The target is L-2-amino-thiazoline-4-carboxylic acid hydrolase from the Cyanobacteriota/Melainabacteria group.

Target sequence: MTTATKQLIESKWNTQKIQEETARLLASQWMAAYGVICEHGEEAIKKFENVKRQEKVAYFKALKVTTPMELVKAMAEFEANVFGSKIEIWGDDKQAHLSYKTCGMWEALKKFGHMSKEQEEKMGAQFENCTSMFAKEFGFKGETKFEGENCATLTFIKE

Starting minibinder sequence: SFLRDMQKFLKKHGLSMVEFFALMRRAMLQGDEKAQEKLREILNEVFKDEDLGADFFMEMNQMR

Backbone model:
Amino acid sequence: MTTATKQLIESKWNTQKIQEETARLLASQWMAAYGVICEHGEEAIKKFENVKRQEKVAYFKALKVTTPMELVKAMAEFEANVFGSKIEIWGDDKQAHLSYKTCGMWEALKKFGHMSKEQEEKMGAQFENCTSMFAKEFGFKGETKFEGENCATLTFIKE
Amino acid sequence: SFLRDMQKFLKKHGLSMVEFFALMRRAMLQGDEKAQEKLREILNEVFKDEDLGADFFMEMNQMR
């Protein structure tokens, strides 16, 4: 007589392992999707990026943030808890800053190539535009400053 | 445009965008040593182009 045995599998990984495996899955799925979306041209890429930005905005709006300091705190808490990032924040209700102390994408890409100082400056301008677009959704001005060696500081300003 | 410039560049290496991102997944996420060597070769050339390198890095940061 044979009885099938069911085994309940429950979560056993520590936080670091979960963060690492989740990040790996996300990166894998994004790279697969992005490659395919590129086959459909630049308008498809822009639409994909817009939808992702609006989802991110909706997440933080659901947290009812109303000041720059509240926004950077919520952003840093998400990054630290979900990805294990090390983030510094400072400022007040009129102006606040978020500085990445670790950036996994930069660290991973550095193994395969190095950017010149001029490339960092051009990238900084592009990041500032992205920060500005995101900040505007909350009624803020947004700025980005690259501080060398893949470090960046985002600034949000309530006028 | 990044898409046009990157596709033109990858054509010199015999790769589509889909194939390039498959290479990236093997190199960066799966520990494939041959893929890592190939990716390093390609990205060293990408970062020699001032505009393309900056655009590529910016696009990769959209992953977050």
């Amino acid at each position: 007589m044979t009885t099938a045995t069911k085994q309940l599998i429950e979560s056993k990984w520590n936080t670091q392992k979960i963060q690492e495996e989740t990040a790996r899955l996300l990166a894998s799925q994004w790279m697969a999707a992005y490659g395919v979306i590129c086959e459909h041209g630049e308008e498809a890429i822009k639409k994909f990026e817009n939808v992702k930005r609006q989802e991110k905005v909706a997440y933080f709006k659901a947290l009812k943030v109303t000041t720059p300091m509240e926004l950077v705190k919520a952003m840093a808490e998400f990054e630290a808890n979900v990805f294990g990032s090390k983030i510094e924040i400072w400022g007040d209700d009129k102006q606040a800053h978020l500085s990445y102390k670790t950036c996994g994408m930069w660290e991973a890409l550095k193994k395969f190539g190095h950017m010149s100082k001029e490339q960092e400056e051009k990238m900084g301008a592009q990041f500032e535009n992205c920060t500005s677009m995101f900040a505007k959704e909350f009624g803020f001005k947004g700025e980005t400053k690259f501080e060398g060696e893949n470090c960046a500081t985002l600034t949000f300003i309530k006028e | 445009s990044f898409l046009r410039d990157m596709q033109k560049f990858l054509k010199k290496h015999g790769l589509s965008m889909v194939e390039f991102f498959a290479l990236m997944r093997r190199a960066m996420l799966q520990g494939d040593e041959k893929a890592q060597e190939k990716l390093r070769e390609i990205l060293n050339e990408v970062f020699k182009d001032e505009d393309l390198g900056a655009d590529f890095f910016m696009e990769m940061n959209q992953m977050r």

All structures and binding changes here are computed predictions, not measurements.

The binder's Phe57, in helix 4, rests against the target's Trp106, Leu109, Met115 and Met123. Does F57M leave the target bound more firmly than the starting design does? Yes, more firmly, the prediction says, and this variant becomes the running best. Met57 keeps those contacts except Met123, while binder Asn61 loses target Phe127. The contacts do not explain the gain, though a flexible chain may fit this hydrophobic patch more easily than a rigid ring.

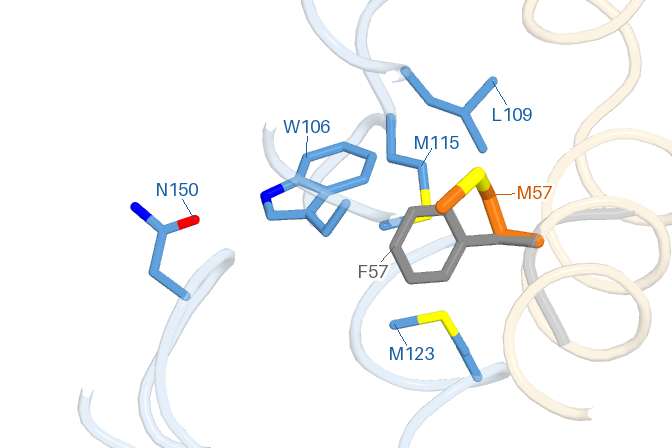
F57M, with the old side chain in gray, the new one in orange, and target residues including Trp106, Leu109, Met115 and Met123 in blue. Here and below, any dashes link polar atoms that lie close in one sampled model; the text follows the consensus of the predictions, so the two can differ.

On the same helix, Glu59 hydrogen-bonds to target Tyr34 and lies near target Glu49. With E59V, does the binder become less sticky? No, it is predicted to become stickier, and the mutation is carried forward. Val59 lies against the target's Trp30 and Tyr34, and binder Met57 now reaches target Met123. Valine probably helps by removing the repulsion between two negative charges and offering the aromatic rings a compact nonpolar partner.

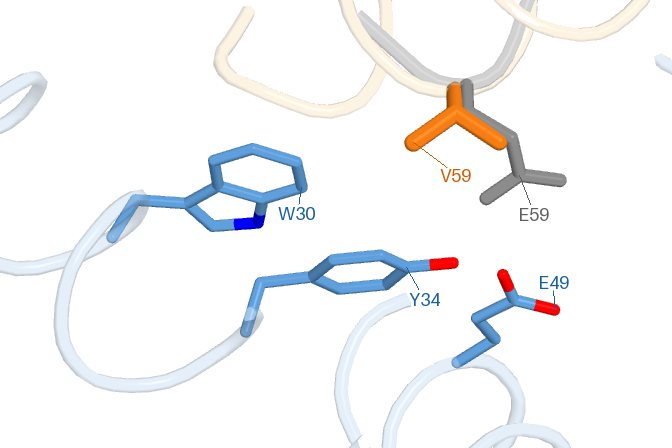
E59V beside target Trp30, Tyr34 and Glu49.

Stay with Val59 and its target neighbors, Trp30 and Tyr34. What is the effect of V59M on binding? Negative, and the predicted loss is large, so valine stays. Met59 touches only Tyr34, and binder Gln62 loses its contacts with target Trp30 and Glu49. Both side chains are nonpolar, which suggests that length or shape is the trouble.

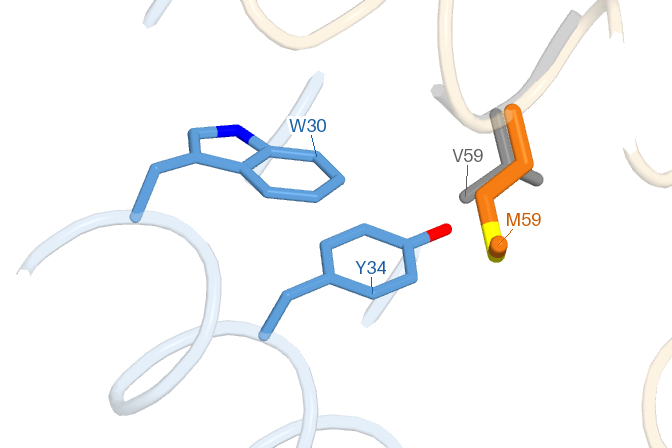
V59M beside target Trp30 and Tyr34.

In helix 1, the binder's Leu3 nestles among target Cys38, Gly41, Glu42 and Ile45. Should we keep or toss L3F? Toss it; predicted binding worsens sharply. Phe3 retains all but Gly41, and distant contacts shift, with binder Phe47 leaving target His114 and binder Gln62 leaving target Trp30 and Glu49. The bulky ring may change how the whole binder sits.

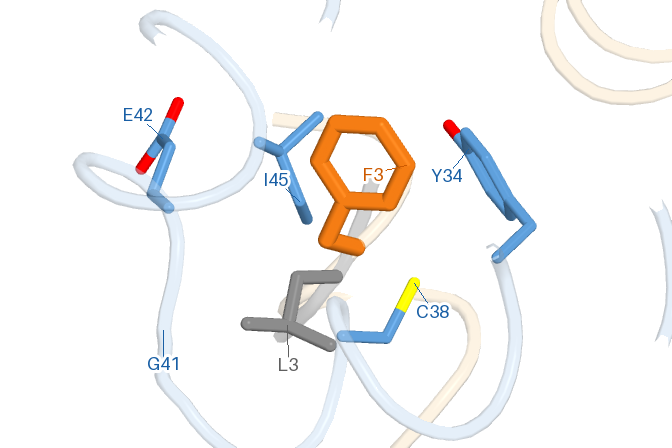
L3F among target Cys38, Gly41, Glu42 and Ile45.

Gln30, in the loop after the binder's helix 2, has no lasting contact with the target. What would you expect from Q30Y? Expect roughly unchanged binding, so the running best stands. Tyr30 does form a hydrogen bond to target Ser28, but such a bond may do little more than replace one to water.

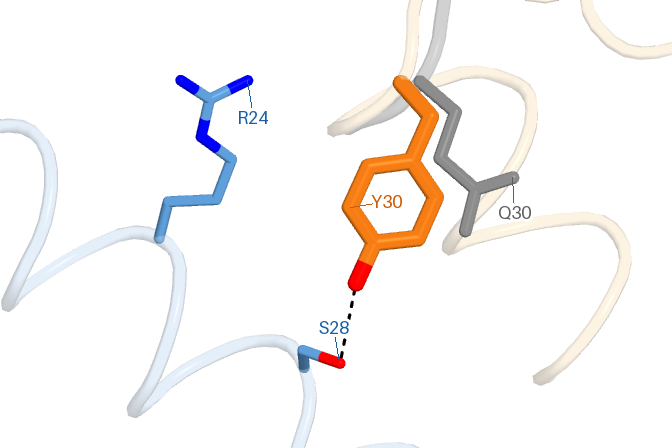
Q30Y near target Arg24 and Ser28.

The next step pairs Q30Y, at that unengaged loop position, with A54V in helix 4, where alanine touches target Lys122. Does the pair hold the target more firmly than the running best does? Yes, more firmly in the prediction, and both mutations are carried forward. Tyr30 again bonds to target Ser28, and Val54 spans target Gln119, Lys122 and Met123. Binder Phe56 also gains target Leu109, while binder Asp55 loses its hydrogen bond to target Gln126. Since Q30Y alone changes little, the gain likely comes from valine filling spare room, possibly with help from the tyrosine.

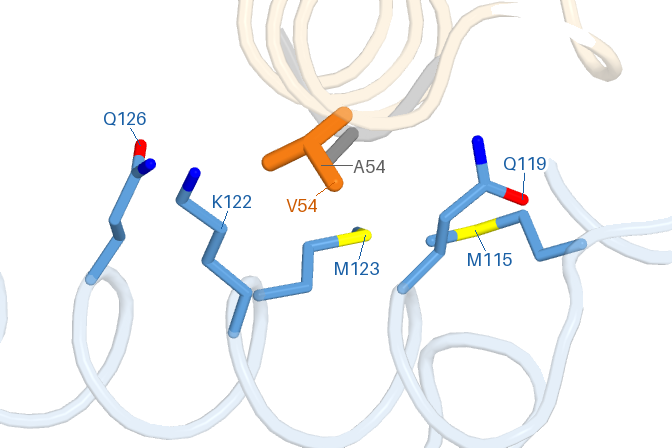
A54V with target residues including Gln119, Lys122 and Met123.

The binder's Leu29, in helix 2, contacts target Arg24, Ala27 and Ser28, while its Val59 now leans on target Tyr34 alone. With L29M and V59W together, does the binder become less sticky? Yes, far less sticky as modelled, and neither is kept. Met29 preserves a backbone hydrogen bond to Arg24 but trades packing there for target Met31. Trp59 extends to target Cys38, and binder Gln62 loses its hydrogen bond to target Glu49. An oversized residue at 59 would fit what V59M shows, but this step cannot separate the two mutations.

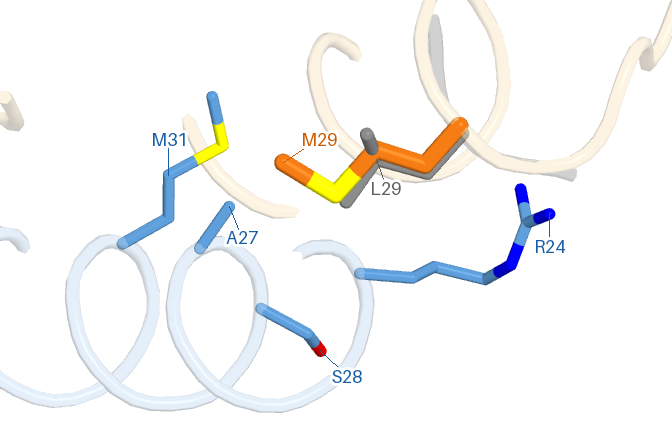
L29M beside target Arg24, Ala27, Ser28 and Met31.

Phe21, in the binder's helix 2, lays its ring over target Met31, Tyr34 and Gly35. What does F21E do to binding? The predicted effect is negative, and strongly so; phenylalanine stays. The variant cannot be placed reliably on the target, so its contacts are unknown. Putting a charge where a ring covers a largely nonpolar surface is probably costly.

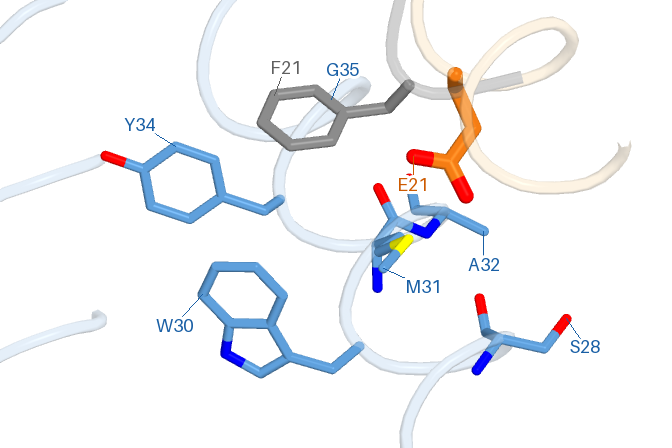
F21E, laid onto the earlier design's pose, near target Met31, Tyr34 and Gly35.

The binder's own Ala27, in helix 2, and Leu43, in helix 3, both touch target Phe112. Do we keep or toss A27F with L43Y? Toss them; computed binding is much worse. No dependable bound arrangement emerges. Two added rings may crowd the space around Phe112 or disturb the binder's fold, and either mutation could be responsible.

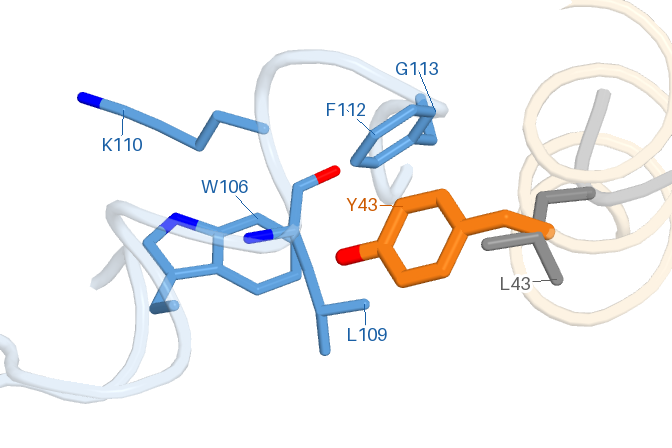
L43Y, overlaid on the earlier design's pose, near target Leu109, Phe112 and Gly113.

At the binder's tail, Arg64 makes a backbone hydrogen bond with target Lys52. What would you expect if we applied R64H? Expect about the same binding, with arginine remaining in the running best. His64 keeps that bond, adds one to target Glu79 and touches target Phe83, while binder Glu50 gains a salt bridge to target Lys122. Extra contacts may be worth little at a chain end, which is often mobile.

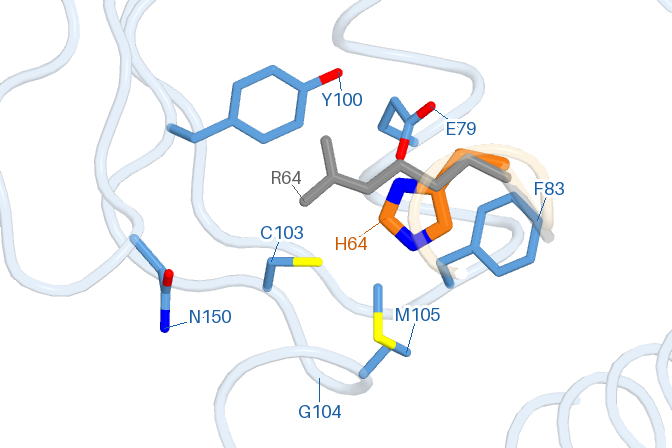
R64H with target residues including Glu79 and Phe83.

The binder's Phe2, in helix 1, only grazes target Tyr34, and its Asn61, in helix 4, meets target Phe127. Do F2V and N61H together leave the target bound more firmly? No, much less firmly by prediction, so both are dropped. Val2 brushes target Glu42, and His61 contacts target Trp106, Met123 and Phe127. Some polar contacts appear elsewhere, but binder Phe56 and Met60 lose target Leu109 and Met105, respectively. Histidine may unsettle this hydrophobic patch, or removing Phe2 may weaken the binder's own packing.

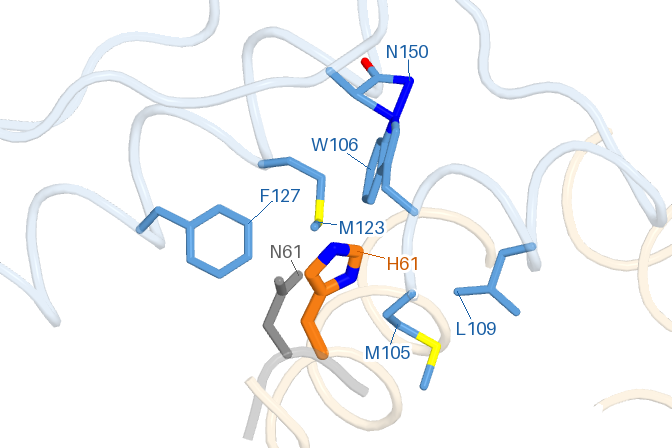
N61H among target residues including Trp106, Met123 and Phe127.

Gln62, in helix 4, touches target Trp30, hydrogen-bonds to target Glu49 and has a backbone bond with target Lys52. Does Q62S make the binder less sticky? No, it is predicted to be about equally sticky, and glutamine stays. Ser62 gives up the packing but keeps both bonds, suggesting that a long side chain is dispensable here.

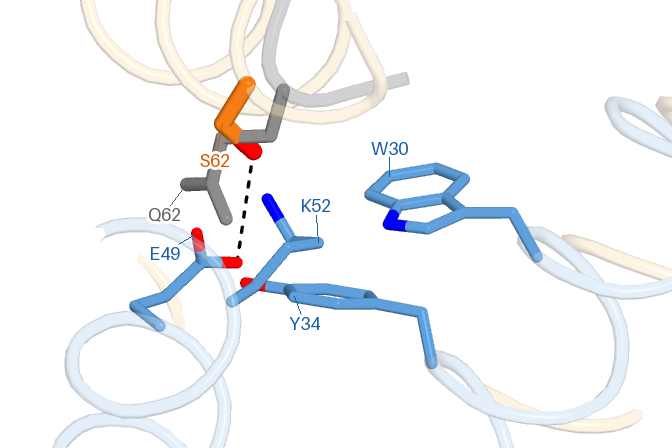
Q62S near target Trp30, Tyr34, Glu49 and Lys52.

Next along the binder, Met63 sits among target Ala27, Trp30, Met31 and Met105. What is the effect of M63L? Neutral, as computed, so the running best is unchanged. Leu63 holds all of these but Met31. A hydrophobic side chain of similar size seems to serve about as well.

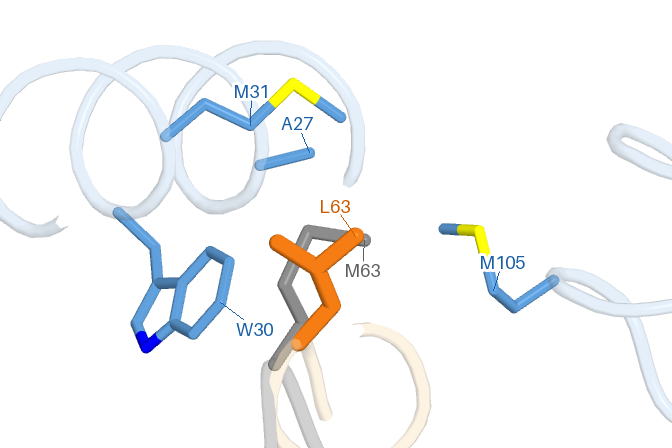
M63L among target Ala27, Trp30, Met31 and Met105.

Return to the binder's Leu3, against target Cys38, Gly41, Glu42 and Ile45. Is L3I one to keep or toss? Either; predicted binding is essentially unaffected, and leucine remains. Ile3 loses Gly41 just as Phe3 does, so that loss alone is unlikely to explain the L3F result. The ring's bulk is the likelier cause.

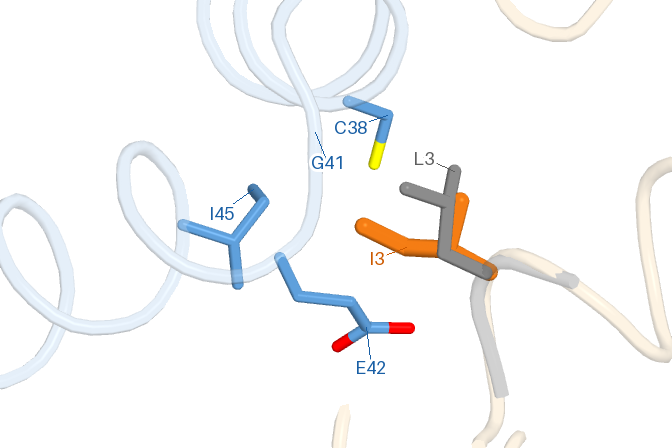
L3I among target Cys38, Gly41, Glu42 and Ile45.

Near the start of helix 4, the binder's Asp51 forms a salt bridge with target Lys122. What would you expect from D51P? Expect much weaker binding, so aspartate stays. The prediction settles on no trustworthy placement. Proline removes the charge, but it also restricts the backbone and may misdirect a helix that carries much of the interface.

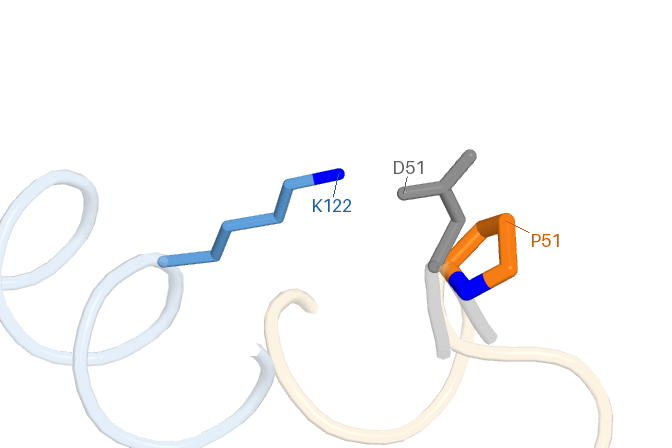
D51P, superimposed on the earlier design's pose, near target Lys122.

A turn further along, Val54 contacts target Gln119, Lys122 and Met123. Does V54L hold the target more firmly than the running best does? No, about as firmly in the prediction, and valine is retained. Leu54 exchanges Gln119 for target Gln126, and the salt bridge to Lys122 passes from binder Asp51 to Glu50. The site appears to accept a larger aliphatic residue without rewarding it.

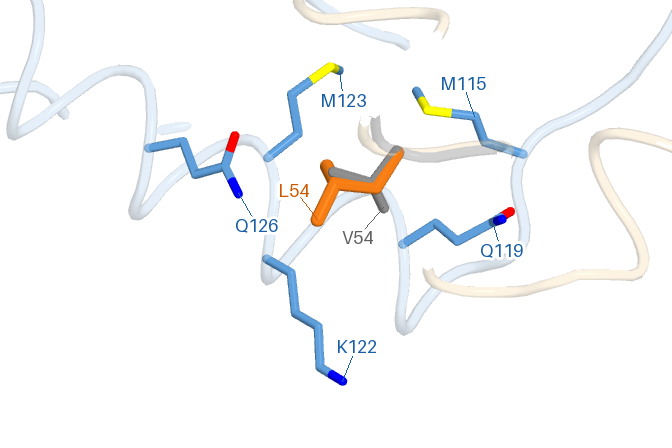
V54L beside target Gln119, Lys122, Met123 and Gln126.

The best design overall carries Q30Y, A54V, F57M and E59V. It is predicted to bind far better than the start, and its interface is modelled with confidence.

Final sequence: SFLRDMQKFLKKHGLSMVEFFALMRRAMLYGDEKAQEKLREILNEVFKDEDLGVDFMMVMNQMR

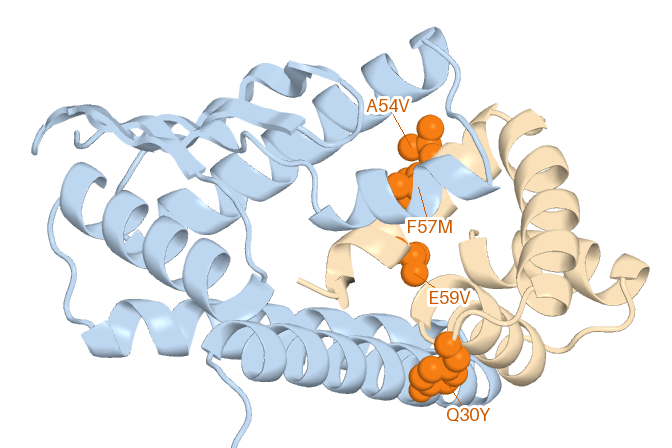
The final complex, with the target in pale blue, the binder in pale orange and the side chains that differ from the start as orange spheres.

So what does this target want from a binder? The predictions favor a broad hydrophobic face with closely fitted side chains. On binder helix 4, that means valine or leucine at 54 beside target Lys122 and Met123, methionine over phenylalanine at 57 against target Trp106 and Leu109, and compact, uncharged valine at 59 on target Tyr34. Methionine or leucine serves at 63. Elsewhere they favor leucine or isoleucine at binder position 3, phenylalanine at 21 over target Met31 and Gly35, and the binder's Ala27 and Leu43 around target Phe112. Binder positions 30, 62 and 64 tolerate the alternatives tried.

The predictions disfavor a ring at binder position 3, a negative charge at 21 or 59, methionine at 59 and proline at 51. They also disfavor L29M with V59W, A27F with L43Y, and F2V with N61H, although these are judged only as pairs. On this surface, a suitable shape and charge appear to matter more than added contacts.